Editing a minibinder against Helicobacter HypA

The target was the hydrogenase maturation factor HypA from Helicobacter.

Target sequence: MHEYSVVQSFIELCGDYVRENDCQRVLEAKVKVGILSGIELGLFERALETFKVGSVLENAKIEYITQPLVLECRECGEVSETSKHLVQCPKCQSSEVKILDGEEMTLLHLEME

Starting binder sequence: NNRRVLLRAFPYRIERRGREEIELILIIIRIDLRDGMAGLRRYREEARAKVREARERARRLGADARADAMFDELEAMIDDAIREVLERHQ

This is the structural model for those sequences.
Amino acid sequence: MHEYSVVQSFIELCGDYVRENDCQRVLEAKVKVGILSGIELGLFERALETFKVGSVLENAKIEYITQPLVLECRECGEVSETSKHLVQCPKCQSSEVKILDGEEMTLLHLEME
Amino acid sequence: NNRRVLLRAFPYRIERRGREEIELILIIIRIDLRDGMAGLRRYREEARAKVREARERARRLGADARADAMFDELEAMIDDAIREVLERHQ
Repeated sequence: MHEYSVVQSFIELCGDYVRENDCQRVLEAKVKVGILSGIELGLFERALETFKVGSVLENAKIEYITQPLVLECRECGEVSETSKHLVQCPKCQSSEVKILDGEEMTLLHLEME
Repeated sequence: NNRRVLLRAFPYRIERRGREEIELILIIIRIDLRDGMAGLRRYREEARAKVREARERARRLGADARADAMFDELEAMIDDAIREVLERHQ
């Protein structure tokens, strides 16, 4: 399952931070998940609860934030948010847009000891 | 454990050489009691300086009022972490 490999990579990333900062474990984490990231949040969350046992995240409080698509229109200049998967300016319907946010999973916060 | 480390990431979109790039403002705050209270005061001052610098960088990158709230939250978390580390030593 795709979410399993993403979860293992996330645990490894947190382990790298814990090691690099001479810590032992994660207390809190906050993860932002873009709607176009390809990651299904419910599946990710459930998989992480399973795989975190024995890891630096075992007892961490983990918060998840769903990030809508954020677009900047190159035709009209409008900056907008949308929960739709259609990459199109909601004001002028142009497909000439830049994606400013919503495509990635981002670790926003980590607290370690 | 006498150490607490907070990491906070703020991604901002910039333009460089005609290409769009994401600049990540990454703040790592270290709190430690191994050097006693004088050390803790130094870590606290360093943490506050790091947040001030990051706030300025964010403003230069065009951050809005939501960014100020995020930095205020980080300062509150730093204060909480210091309090928790001190409580463990008392």

Every structure and outcome here came from computer prediction, not from experiment.

1. The first trial tested E20F, and the resulting binder was predicted to be about as tight as its parent, the best design so far. Glu20, on the binder's second strand, had formed a salt bridge with target Lys98. Phe20 instead lay against target Glu72, Val79 and Leu100, with backbone hydrogen bonds to Glu72 and Lys98. New packing apparently offset the lost charge pair, and the parent stayed.

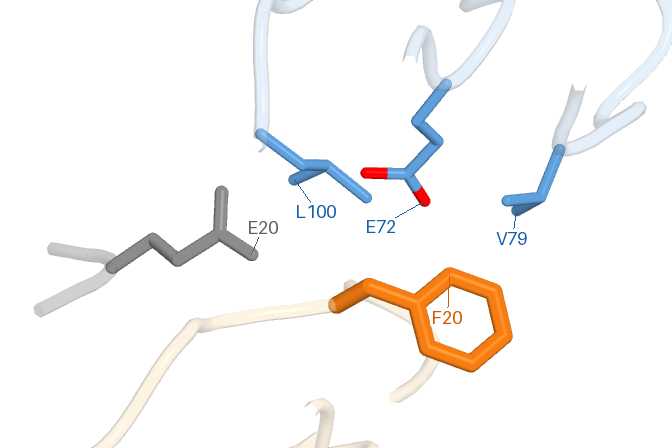
E20F is shown with the old side chain in gray, the new one in orange, and target Glu72, Val79 and Leu100 in blue. Only one of the repeated predictions is pictured each time, with dashes for its possible hydrogen bonds; the text follows the consensus of the predictions, so the two can differ.

2. What R4N did, basically, was sharply reduce predicted binding. Arg4, on the binder's first strand, had rested on target Leu27 and formed salt bridges with Glu111 and Glu113. With asparagine, the binder could not be placed reliably, probably because a short, neutral side chain cannot pair with those acids as arginine does.

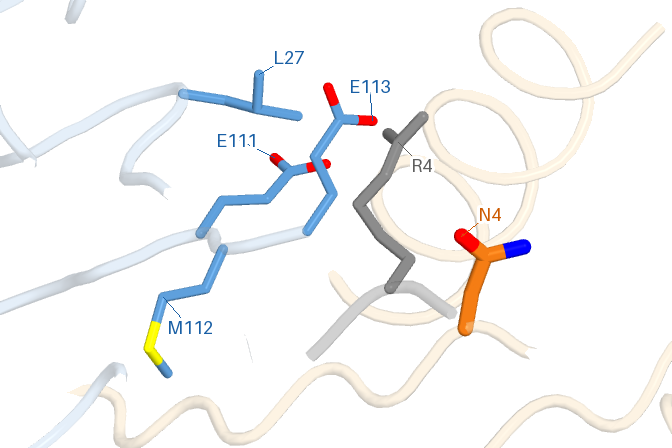
R4N is shown with target Leu27, Glu111, Met112 and Glu113, overlaid on the parent's pose.

3. With R13N made, binding was likely to be far poorer. Arg13, further along the binder's first strand, had touched target Leu100 and hydrogen-bonded to the backbone of Ile99 and Leu100. No convincing complex emerged for the variant. Asparagine can also donate hydrogen bonds, so the missing ingredient may have been reach.

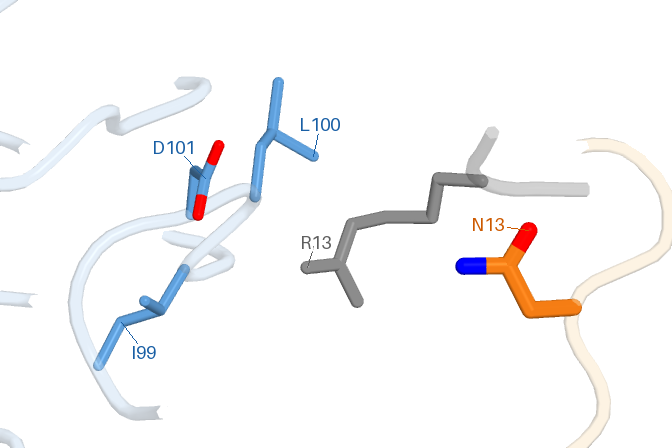
R13N is shown with target Ile99, Leu100 and Asp101, overlaid on the parent's pose.

4. For R8Q+E53R, the prediction was strongly unfavorable. Binder Arg8 had leaned on target His109 from the first strand, while Glu53, in the binder's first helix, had made no consistent contact. The variant's placement was uncertain, and because the edits came together, neither could be blamed alone.

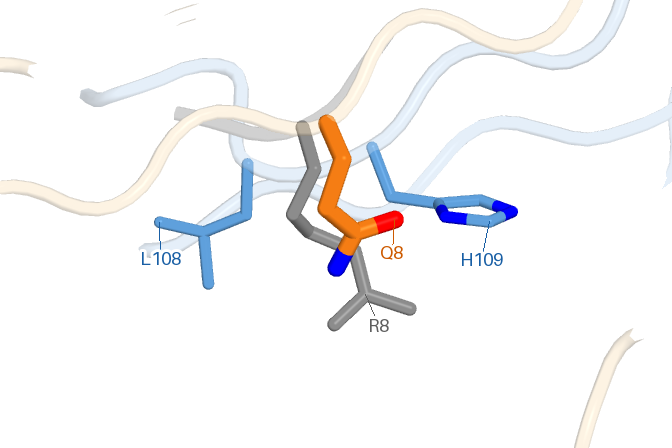
R8Q is shown beside target Leu108 and His109.

5. In terms of predicted binding, L7I made the binder far inferior to the parent. Its first-strand Leu7 had nestled against target Tyr17 and Leu110, with backbone hydrogen bonds to His109 and Leu110. The variant found no dependable binding position. Isoleucine is just as greasy but branches closer to the backbone, which suggested that shape mattered here.

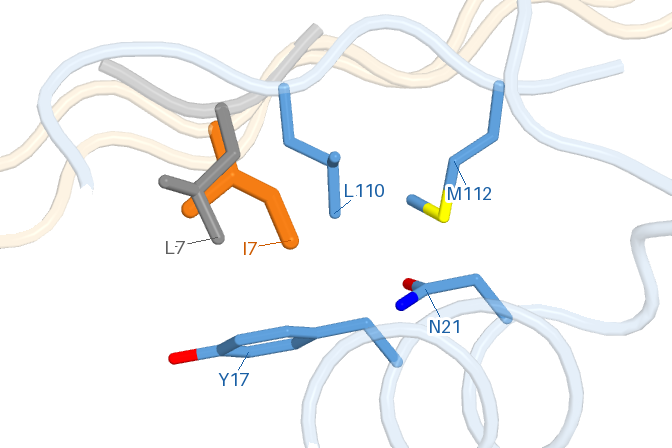
L7I is shown among target Tyr17, Asn21, Leu110 and Met112.

6. In the R30A variant, the binder's modelled hold was much weaker. Arg30, on its second strand, had hydrogen-bonded to Asn21 in a target helix. Alanine's methyl group cannot make that bond, which may be why the complex became uncertain. The starting design remained the parent.

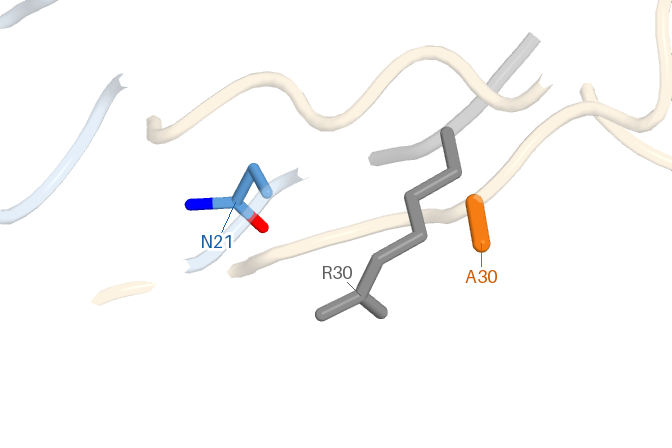
R30A is shown with target Asn21, overlaid on the parent's pose.

7. Next came D79L, and the result was a predicted tighter binder than the parent. Neither aspartate nor leucine at this spot in the binder's second helix made lasting contact with the target. Elsewhere, binder Leu7 reached target Met112, and binder Arg13 and Glu15 formed salt bridges with target Asp101 and Lys98, respectively. Binder Glu84 no longer sat near the like-charged target Glu111, though binder Met77 left target His109. The benefit was presumably indirect, and D79L was carried forward.

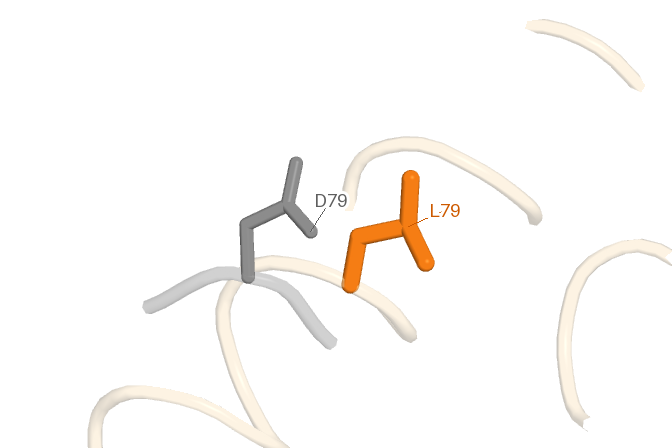
D79L is shown with no target residue close enough to be drawn.

8. What R4Q did was greatly reduce computed binding. Binder Gln4 still touched target Leu27 but lost arginine's salt bridge to Glu111. Among other shifts, binder Arg88 paired with that glutamate, without rescuing the design. As with asparagine, the result pointed to a need for positive charge at position 4 itself.

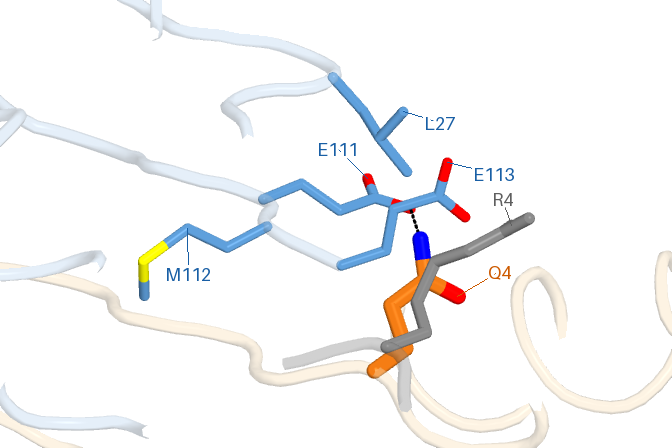
R4Q is shown beside target Leu27, Glu111, Met112 and Glu113.

9. With L6Y made, binding was expected to be comparable to the parent's. Leu6, on the binder's first strand, had contacted target His109 and Glu111, whereas tyrosine kept only His109. Binder Glu20 gained a salt bridge to target Lys98 as binder Arg13 lost its bridge to Asp101, and nearby packing shifted both ways. These changes seemed to cancel, and the edit was not kept.

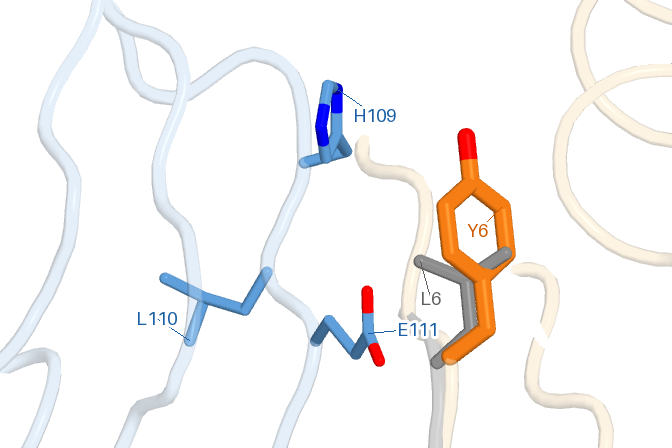
L6Y is shown beside target His109, Leu110 and Glu111.

10. For P11R, the computed verdict was favorable. Pro11, in the binder's first strand, had had no regular partner, while arginine formed a salt bridge with target Glu104 and lay against Thr106. Binder Leu7 also regained its backbone hydrogen bond to target His109, although some packing along the strand was lost. Reaching another acid plausibly helped, and P11R joined D79L in the parent.

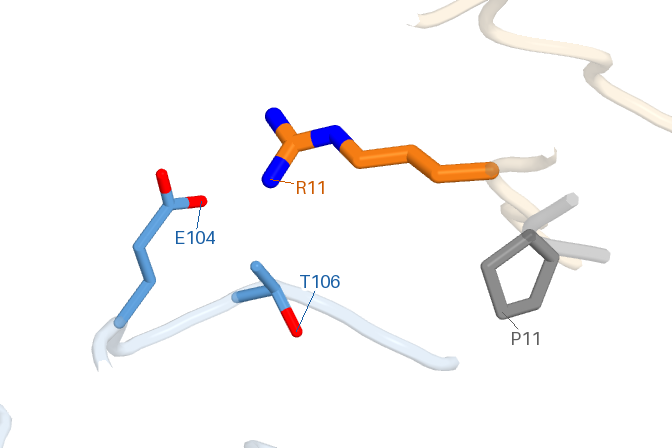
P11R is shown beside target Glu104 and Thr106.

11. As for expected binding, R4H left the binder far inferior to the parent. Its His4 kept contact with target Leu27 and hydrogen-bonded to Glu111, but the salt bridges to Glu111 and Glu113 were gone. Histidine is shorter than arginine and mostly uncharged, and a hydrogen bond appeared to be a poor substitute.

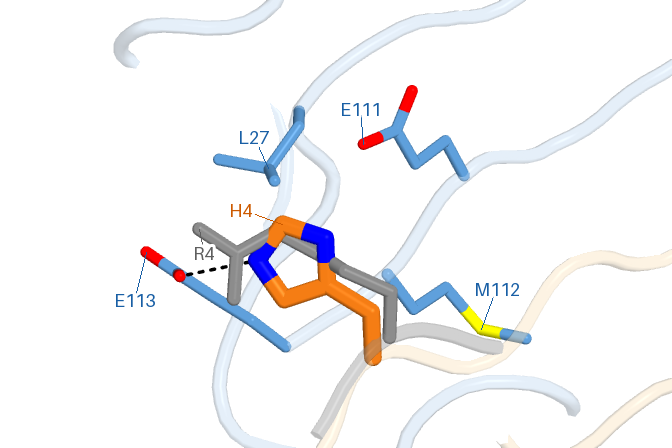
R4H is shown beside target Leu27, Glu111, Met112 and Glu113.

12. In the R4Y+R66D variant, the predicted hold on the target was much weaker. Binder Arg4 had paired with target Glu111 and Glu113, while Arg66, in the binder's second helix, had paired with target Glu72 and touched Leu100. The variant had no trustworthy docked arrangement. Removing two positive charges and adding a negative one probably suited this acidic surface badly, though each edit's share was unknown.

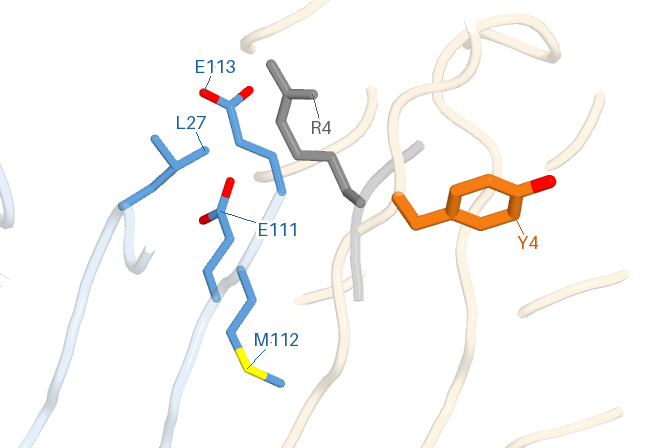
R4Y is shown with target Leu27, Glu111, Met112 and Glu113, overlaid on the parent's pose.

13. L6Y was then evaluated again, now with Arg11 in the parent, and gave a far looser binder in the prediction. Tyrosine touched target His109 and Glu111 just as leucine had. Binder Leu7 lost target Met112, while binder Arg4 added packing against Glu111. These small changes did not explain so large a drop, but the trial showed that an edit tolerated in one parent can be costly in another.

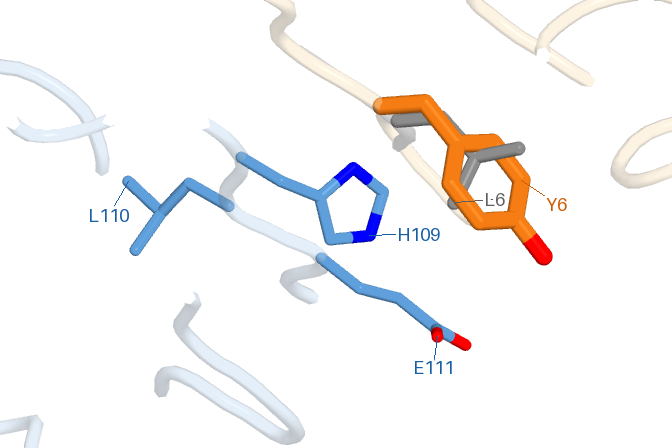
L6Y is shown with target His109, Leu110 and Glu111.

14. What V5T did, basically, was leave modelled binding as it was. On the binder's first strand, threonine kept valine's contacts with target Asn21 and Met112, including the main-chain hydrogen bond to Met112, but lost Cys23. The two side chains have similar branched shapes, which probably preserved the strand pairing. The parent retained valine.

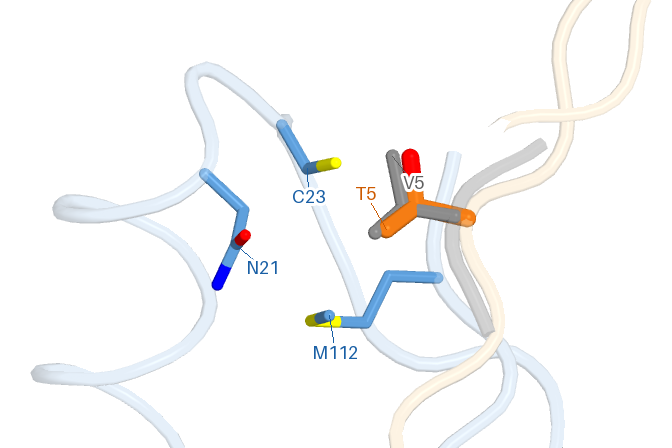
V5T is shown among target Asn21, Cys23 and Met112.

15. With R8F+A9P made, binding was predicted to be better. In the binder's first strand, Arg8 had touched target Leu108 and His109, and both Arg8 and Ala9 had hydrogen-bonded to the Leu108 backbone. Phe8 kept only His109, while Pro9 settled against target Tyr17 and Leu107. Binder Leu7 and Met77 also gained contact with target Leu110 and Leu108, respectively. Nonpolar packing seemingly outweighed the lost hydrogen bonds. Neither edit was tested alone, and both were carried forward.

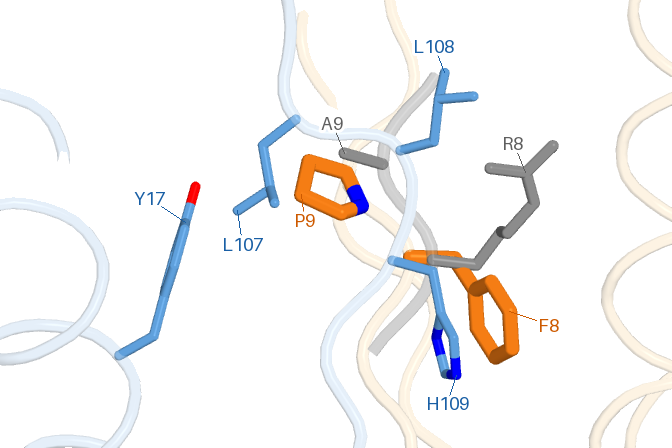
R8F+A9P is shown with target Tyr17, Leu107, Leu108 and His109.

16. For P9I, the predicted effect was unfavorable. Binder Ile9 kept proline's contacts with target Tyr17 and Leu107 and even restored the main-chain hydrogen bond to Leu108. Elsewhere, salt bridges were gained, but binder Val5 lost target Asn21 and binder Arg13 lost its bond to the Leu100 backbone. The contacts gave no clear explanation, though proline's rigid ring may have positioned the strand better. Pro9 stayed.

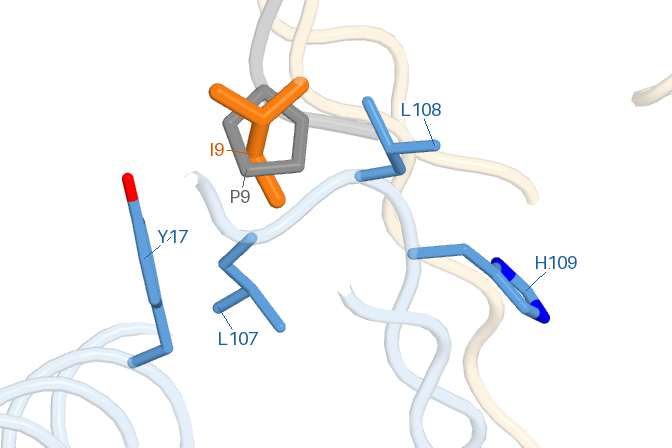
P9I is shown with target Tyr17, Leu107, Leu108 and His109.

The best design was the one from trial 15, carrying R8F+A9P+P11R+D79L. It was predicted to bind far better than the starting design, with a confidently modelled interface.

Final binder sequence: NNRRVLLFPFRYRIERRGREEIELILIIIRIDLRDGMAGLRRYREEARAKVREARERARRLGADARADAMFDELEAMILDAIREVLERHQ

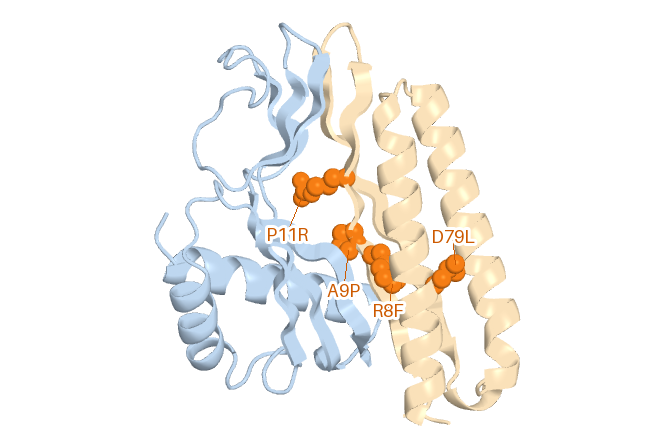
The whole final complex is shown with the target in pale blue, the binder in pale orange, and the side chains changed by R8F+A9P+P11R+D79L as orange spheres.

Overall, the predictions favored a binder strand paired, backbone to backbone, with HypA's strand at Leu110 and Met112. Binder position 4 called for arginine, long and positive, facing target Glu111 and Glu113. Position 5 accepted a small branched residue, valine or threonine, while leucine was the safer choice at 6 and the preferred shape at 7, against target Tyr17, Leu110 and Met112. Binder Phe8 and Pro9 were favored as a pair, covering target His109, Tyr17 and Leu107.

Around that core, the predictions favored long hydrogen-bond donors, with binder Arg13 reaching the target backbone at Ile99 and Leu100, and binder Arg30 reaching Asn21. Position 20 accepted either glutamate or phenylalanine. Binder Arg11 and Leu79 each helped when introduced, although neither made a steady contact in the final complex. The changes to avoid were neutral residues at 4, shortened side chains at 13 or 30, isoleucine in place of Leu7 or Pro9, and tyrosine at 6 once Arg11 was present.